# Editing a minibinder against a Neolewinella DUF4136 domain-containing protein

The target is a DUF4136 domain-containing protein from Neolewinella.

Target sequence: MLKYLPLLLIFTLFSACEGNTAARKAARGENFVSDPDHLYFKNIRARHYAGEEVAQRATIFRHDALFISDANLRPVLIDNWLQDRAIIRFELAKTDSEWQLQSVVEGEGSDVELSVPPTNEELNVLRELLLGKGDLLLVLPGDTLSAFPEASGRQAAREVLNDYLRMVGFEG

Starting binder sequence: SEEEEEELEFLIEFLRILLKIHKILEKYIEKFAKELEEKEEEDEEAEEILYRAFQFWYRLDIVIKILTIIIKIEIENQ

Predicted complex (target, then binder):
Amino acid sequence: MLKYLPLLLIFTLFSACEGNTAARKAARGENFVSDPDHLYFKNIRARHYAGEEVAQRATIFRHDALFISDANLRPVLIDNWLQDRAIIRFELAKTDSEWQLQSVVEGEGSDVELSVPPTNEELNVLRELLLGKGDLLLVLPGDTLSAFPEASGRQAAREVLNDYLRMVGFEG
Amino acid sequence: SEEEEEELEFLIEFLRILLKIHKILEKYIEKFAKELEEKEEEDEEAEEILYRAFQFWYRLDIVIKILTIIIKIEIENQ
């Protein structure tokens, strides 16, 4: 038994990823955060964010480059490390009102679906829209703004969505 | 017995090797993460490499902890 232990440990190193993350997500919901993905964010990616602790159970992460930009819509990453959950919440830069995001395709605006909280697929669609060059319009009562007027804010917003989808193990 | 002592000695040496690899990989990850942070443009391929290296480091850390416990138990049983 003991003489085969190194082979078993080596096998564990190379096969530890198979199926266990997917099975846990199926059982625990799409916003579950595995330990290795949480550690990756905290040790590698969180340096791009300002963290705000909430009630000793969650941290609100705001991307530094996004928040110094002129972005009018700001995705915020909420890490509920006590419950192993995360969510994206959207903040408006200048107001606290109802809003709707639209993408412009061939001169026609169409609504971008974003639930509260948004689903992983909705965030993936938005991530792809942010990569493209099409306009994203923030529709407010009585006004319509560019959601991400500067390329720097647009790139930072995409980074937030990418970091979140990695944290929750989305493979899309 | 002599066979049990040889097996324990082998496990201890295996642990030493894993600890060296773990430390080397940790330094590489730190250096690579710093290099990527200093880039202004996103490099998705490099980010994926870093993520995979980090995941391997995490699994190695678990293996090291398990092996340490097993060696400790074997020493106490002898």

Every effect reported here rests on how a structure prediction model rates the interface, so structures and outcomes alike are computed, not measured.

## Variant 1: p.Glu44Lys and p.Leu50Ile

In the binder's second helix, Glu44 forms a salt bridge with target Arg158, and Leu50 rests against target Ile44. Together, the edits are predicted to diminish binding greatly, and the starting design remains the running best.

The variant cannot be placed on the target with confidence, so its contacts are unknown. Lysine may repel Arg158, or the β-branched isoleucine may suit the helix poorly, but the effects cannot be separated.

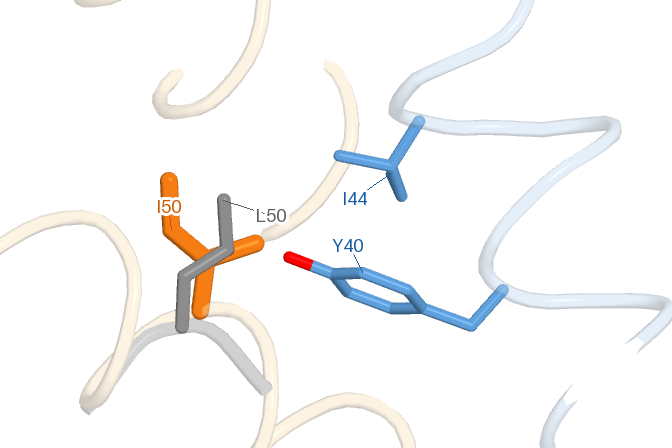
Binder edit p.Leu50Ile, with the old side chain in gray, the new one in orange, and target Tyr40 and Ile44 in blue. In every panel, a dashed line is a polar contact in that particular model; a bond that most other predictions lack is treated as absent in the text.

## Variant 2: p.Phe54His

Binder Phe54, in the second helix, lies against target Leu39, Tyr40 and Ile44. Histidine here is predicted to boost binding, and the variant becomes the running best.

His54 keeps those neighbors and adds a hydrogen bond to target Asn43. Nearby, binder Gln55 gains contact with target Pro36. The likely advantage is a ring that still packs while offering polar atoms that phenylalanine lacks.

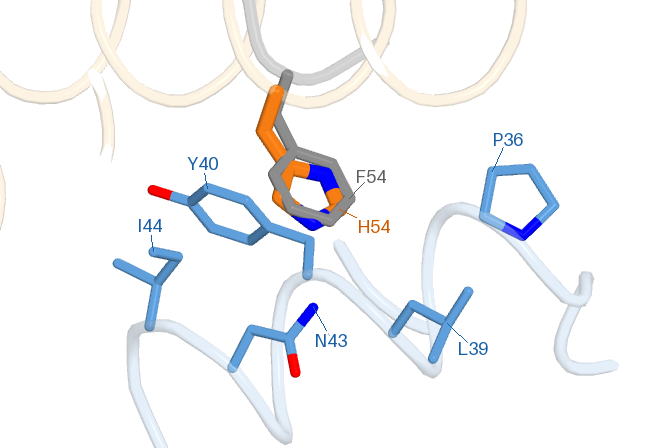
Binder edit p.Phe54His among target Leu39, Tyr40, Asn43 and Ile44.

## Variant 3: p.Tyr58Trp and p.Leu67Val

Further along the second helix, binder Tyr58 touches target Asp35, Pro36 and Leu39, while binder Leu67 meets target Leu9. The pair of edits is predicted to be neutral and is not kept.

Trp58 retains only Pro36, and Val67 scarcely reaches Leu9. The lost packing appears dispensable, although one edit could be masking the other.

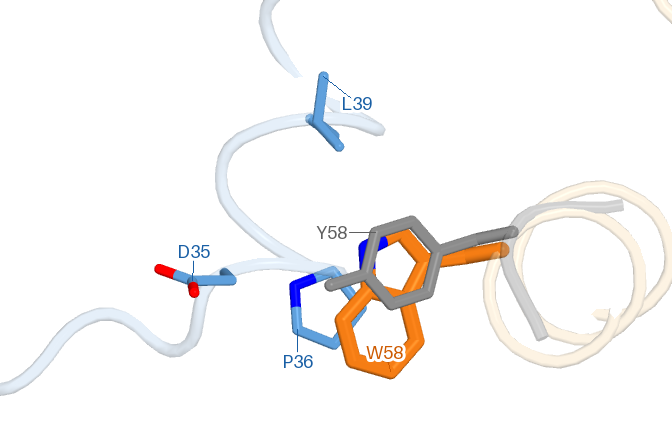
Binder edit p.Tyr58Trp beside target Asp35, Pro36 and Leu39.

## Variant 4: p.His54Tyr

Binder His54 sits against target Leu39, Tyr40 and Ile44 and hydrogen-bonds to Asn43. With tyrosine, the modelled interface deteriorates sharply, so histidine stays.

Tyr54 has the same partners, so its own contacts do not explain the drop. Around it, binder Gln55 trades its hydrogen bond to target Asp37 for one to the Pro36 backbone, and binder Tyr58 leaves target Asp35. The longer side chain may disturb how this stretch of helix sits.

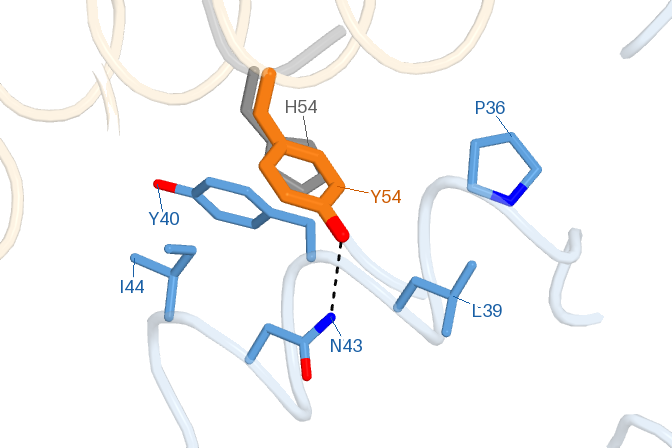
Binder edit p.His54Tyr with target Leu39, Tyr40, Asn43 and Ile44.

## Variant 5: p.Ile29Thr

Ile29, in the binder's first helix, only grazes target Ile44. Threonine leaves predicted binding about the same and is not adopted. Thr29 makes equally faint contact, which suggests that the position is too peripheral for its polarity to matter.

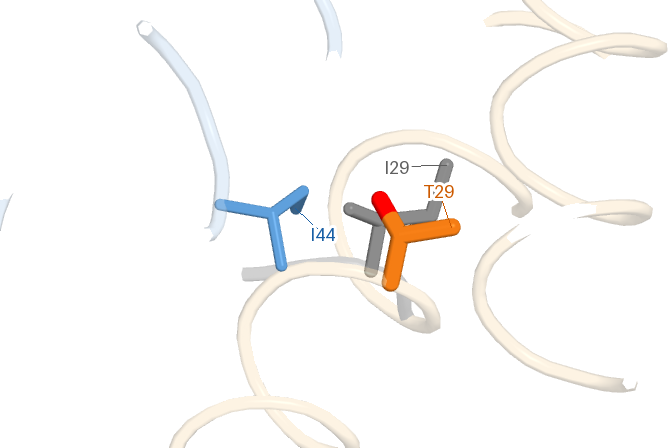
Binder edit p.Ile29Thr near target Ile44.

## Variant 6: p.Ile29Leu

The same binder isoleucine, at the edge of target Ile44, now becomes its isomer leucine. The edit is predicted to be neutral, and Ile29 stays. Leu29 has no lasting contact with the target, again implying that this position contributes little.

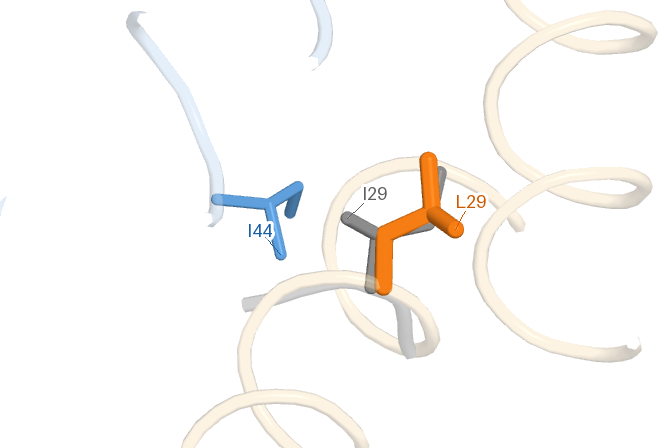
Binder edit p.Ile29Leu near target Ile44.

## Variant 7: p.Arg16Glu and p.Glu37Tyr

Both edits fall in the binder's first helix. Arg16 has no stable target partner, whereas Glu37 forms a salt bridge with target Arg47 and touches His48. The modelled interface improves, and both edits join His54 in the running best.

Glu16 also has no stable partner. Tyr37 lies against Arg47 and His48, and binder Glu47 gains a salt bridge to target Arg45. An aromatic ring offers a broad face to the flat groups of arginine and histidine, which may outweigh the lost ion pair. However, the charge reversal at position 16 could act indirectly, so neither edit can take sole credit.

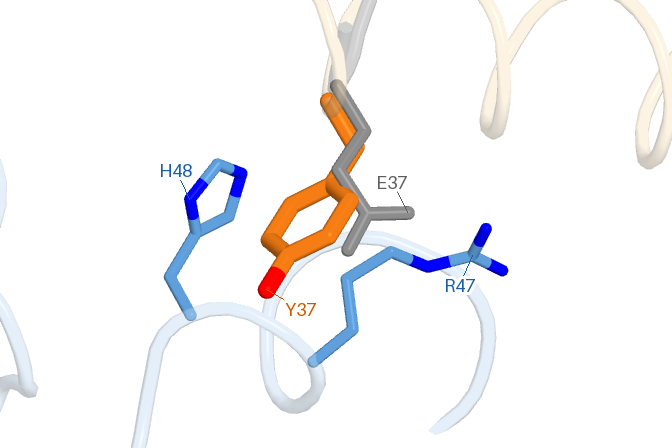
Binder edit p.Glu37Tyr beside target Arg47 and His48.

## Variant 8: p.Tyr58Asn and p.Arg59His

Binder Tyr58 covers target Pro36 and Leu39. Its neighbor Arg59 hydrogen-bonds to the backbone of target Leu13 and touches Ala16. The combination is predicted to be strongly deleterious and is discarded.

Asn58 hydrogen-bonds to the Pro36 backbone but gives up the ring's packing. His59 touches target Leu13, Ala16 and Cys17 without the backbone bond. Losing aromatic cover over a nonpolar patch is a plausible cause, though the edit at position 59 may share responsibility.

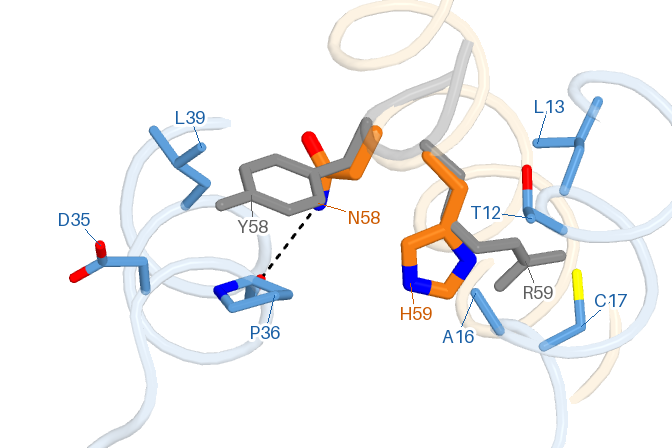
Binder edits p.Tyr58Asn and p.Arg59His with target Leu13, Ala16, Cys17, Pro36 and Leu39.

## Variant 9: p.Glu42Tyr

Glu42, in the loop between the binder's helices, pairs with target Arg158 in a salt bridge. Tyrosine is predicted to be beneficial and is carried into the running best.

Tyr42 nestles against target Gln155 and Glu159, hydrogen-bonds to Asn162 and makes a backbone hydrogen bond to Gln155. Elsewhere, binder Tyr58 gains a hydrogen bond to target Asp35. Tyrosine probably suits this polar helix surface because it combines packing with hydrogen bonding, and it also removes a negative charge near target Glu159.

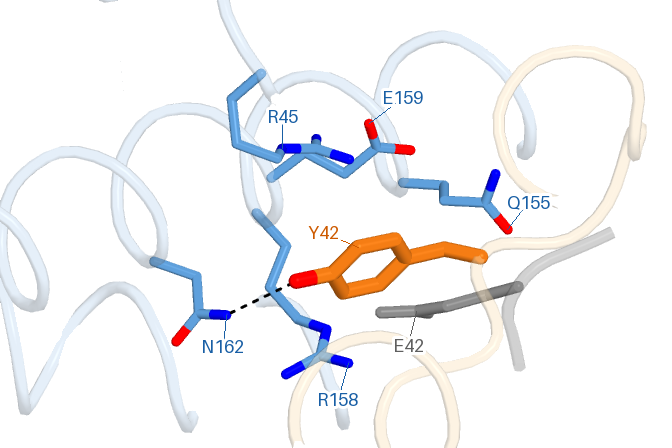
Binder edit p.Glu42Tyr with target Gln155, Arg158, Glu159 and Asn162.

## Variant 10: p.Glu74Met

Near the binder's C-terminus, Glu74 leans on target Leu2. The modelled interface holds steady with methionine, and the edit is not retained. Met74 touches the same leucine, so a more hydrophobic side chain seems to add little at this end of the interface.

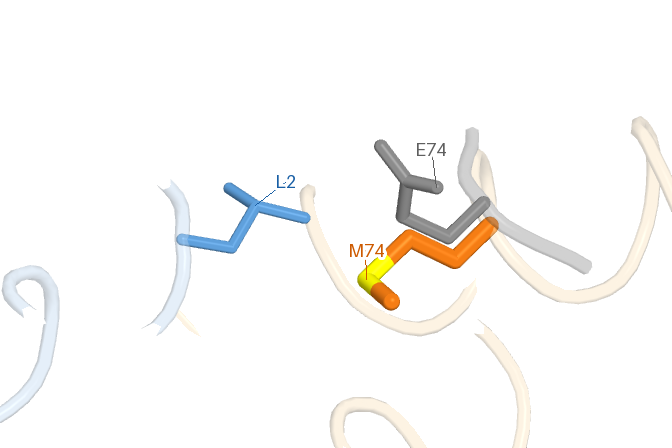
Binder edit p.Glu74Met next to target Leu2.

## Variant 11: p.Glu44Ser

Binder Glu44, the salt-bridge partner of target Arg158, becomes a small, uncharged serine. The predicted effect is neutral, and the running best is unchanged.

Ser44 makes no persistent target contact, so the bridge appears dispensable in this design. This hints that variant 1 suffers from the added positive charge or from p.Leu50Ile, although its surrounding sequence differs.

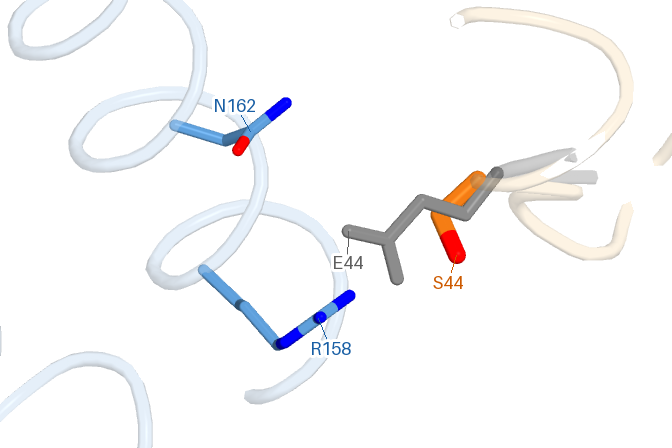
Binder edit p.Glu44Ser near target Arg158 and Asn162.

## Variant 12: p.Leu67Ala

Binder Leu67 rests on target Leu9. Trimming it to alanine has little effect on predicted binding, and leucine is kept. Ala67 hardly reaches Leu9, but binder Phe14 now contacts that residue and may compensate.

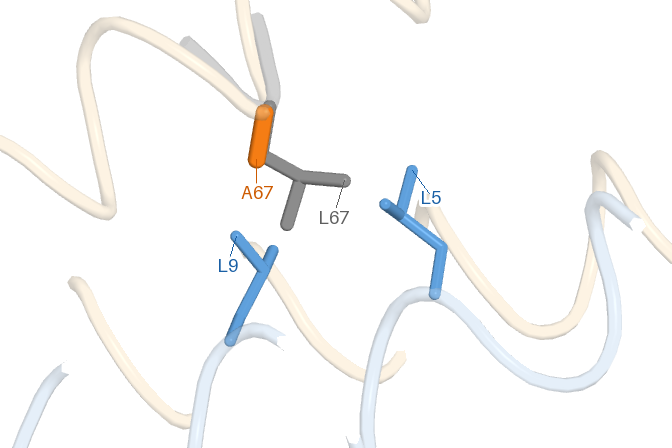
Binder edit p.Leu67Ala near target Leu5 and Leu9.

## Variant 13: p.Val63Leu

Val63, in the binder's second helix, fits against target Leu9 and Leu13. Leucine is predicted to be neutral and is not carried forward.

Despite its greater size, Leu63 holds no steady contact, and binder Leu60 also loses target Leu13. The prediction seems insensitive to exact packing along the target's N-terminal helix.

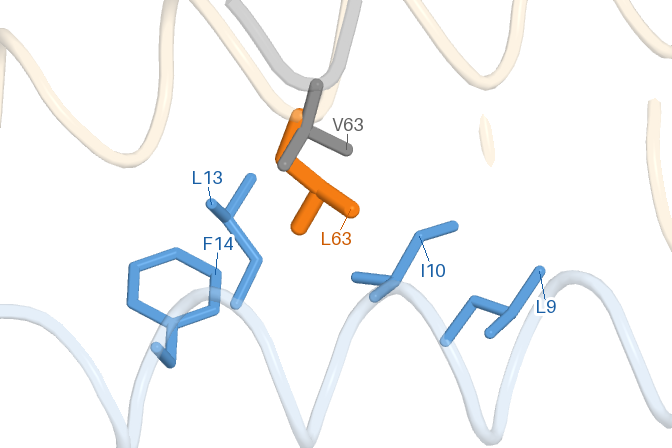
Binder edit p.Val63Leu with target Leu9, Ile10, Leu13 and Phe14.

## Variant 14: p.Ile70Leu

Binder Ile70, late in the second helix, contacts target Leu5. With leucine, the modelled interface neither improves nor deteriorates appreciably, so Ile70 remains. Leu70 meets the same partner, suggesting that either branching pattern serves here.

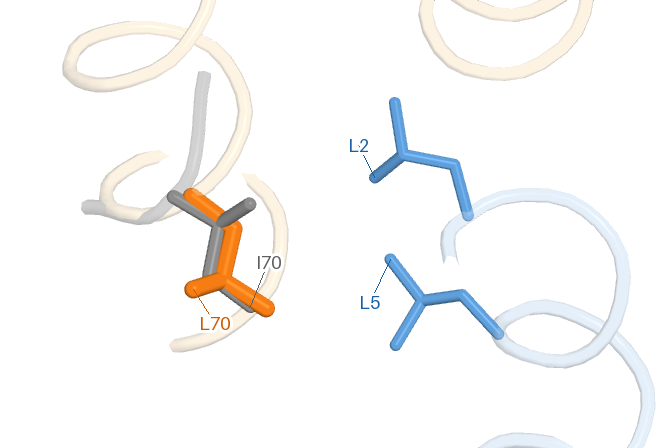
Binder edit p.Ile70Leu near target Leu2 and Leu5.

## Variant 15: p.Arg59Leu

In the running best, binder Arg59 hydrogen-bonds to the backbone of target Leu13 and touches Cys17. The edit is predicted to be neutral and is set aside.

Leu59 lacks the hydrogen bond and only brushes Cys17. That bond therefore looks optional, which points toward p.Tyr58Asn as the costlier edit in variant 8, without excluding a problem specific to His59.

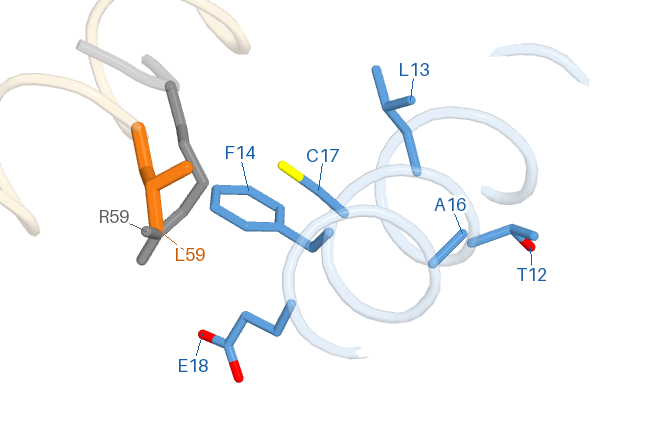
Binder edit p.Arg59Leu with target Leu13, Ala16 and Cys17.

## Variant 16: p.Glu44Ile

Binder Glu44, paired with target Arg158, is now replaced by a hydrophobic residue. Predicted binding is essentially unchanged, and glutamate stays.

Ile44 only skims target Arg158 and Asn162, while binder Glu47 gains a salt bridge to target Arg166, perhaps offsetting the loss. As with serine, the position does not appear to need a negative charge.

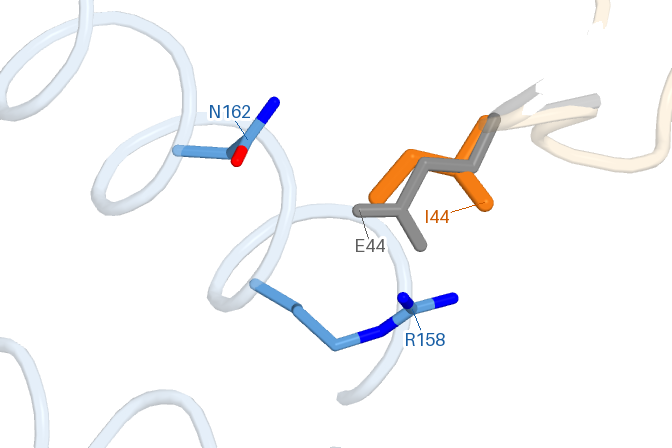
Binder edit p.Glu44Ile near target Arg158 and Asn162.

## Variant 17: p.Glu30Lys and p.Tyr37Met

From the binder's first helix, Glu30 forms a salt bridge with target Arg47, and Tyr37 lies against target Arg47 and His48. The edits are predicted to diminish binding, and neither is kept.

Lys30 has no stable partner, while Met37 retains both neighbors. Binder loop residues Glu40 and Tyr42 lose their backbone hydrogen bonds to target Gln155. Repulsion between lysine and Arg47, or loss of the aromatic face, may shift this end of the binder, but neither edit is tested alone.

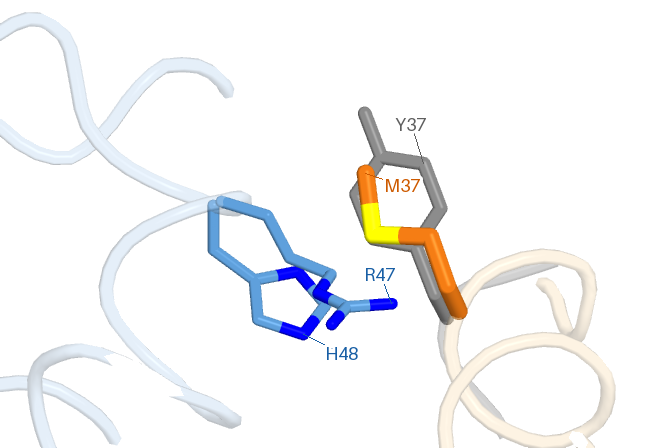
Binder edit p.Tyr37Met beside target Arg47 and His48.

## Variant 18: p.Leu60Gly

Binder Leu60, in the second helix, packs against target Leu13. Removing its side chain is predicted to be neutral, and the running best stands.

Gly60 makes only marginal contact with Leu13, again suggesting a tolerant patch. The binder loop's backbone bonds to target Gln155 vanish here too, so their loss alone is unlikely to explain variant 17.

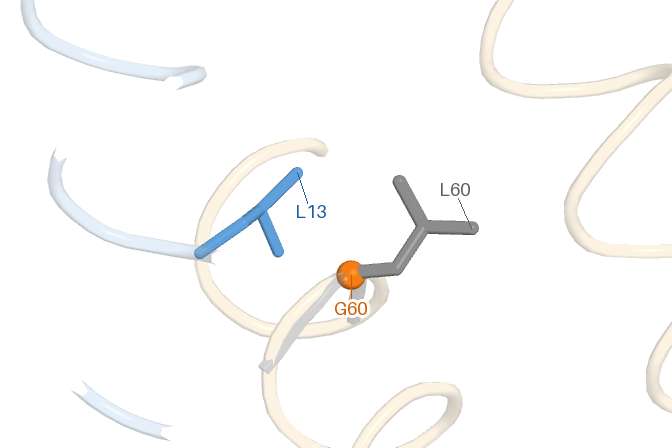
Binder edit p.Leu60Gly next to target Leu13.

## The resulting design: p.Arg16Glu, p.Glu37Tyr, p.Glu42Tyr and p.Phe54His

Variant 9 is the overall best. Its interface is modelled with confidence, and it is predicted to bind far better than the starting design.

Final binder sequence: SEEEEEELEFLIEFLEILLKIHKILEKYIEKFAKELYEKEEYDEEAEEILYRAHQFWYRLDIVIKILTIIIKIEIENQ

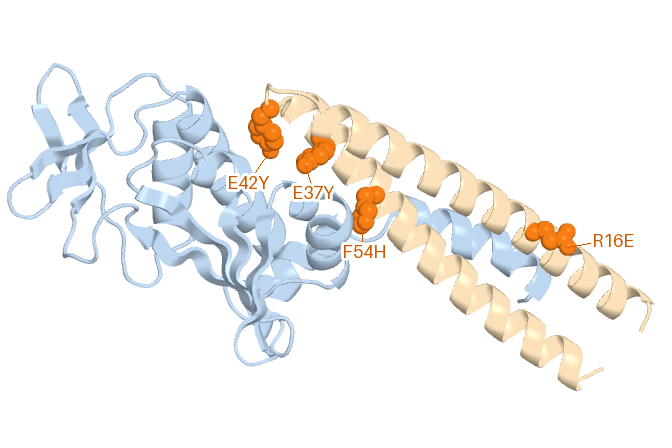
The whole final complex, with the target in pale blue, the binder in pale orange, and the side chains that differ from the start as orange spheres.

## What this target wants from a binder

The predictions favor rings that combine packing with polar chemistry. At binder position 54, histidine covers target Leu39, Tyr40 and Ile44 while bonding to Asn43. At position 42, tyrosine engages target Gln155, Glu159 and Asn162. Both preferences rest on single edits. Paired edits give less direct support for an aromatic residue at position 58 over target Pro36, and for binder Tyr37 and Glu30 beside target Arg47, with Glu16 accompanying the tyrosine.

Along the target's hydrophobic N-terminal helix, binder positions 60, 63, 67, 70 and 74 supply packing, but each tolerates the replacements tried. That does not show that they could all be stripped at once. Positions 29 and 44 also accept the uncharged residues tested, and position 59 accepts leucine.

The predictions argue against tyrosine at position 54 and against three binder combinations: Lys44 with Ile50, Asn58 with His59, and Lys30 with Met37. The likely lessons are to keep the ring at position 54 compact, preserve the aromatic packing, and avoid placing lysine opposite the target's arginines.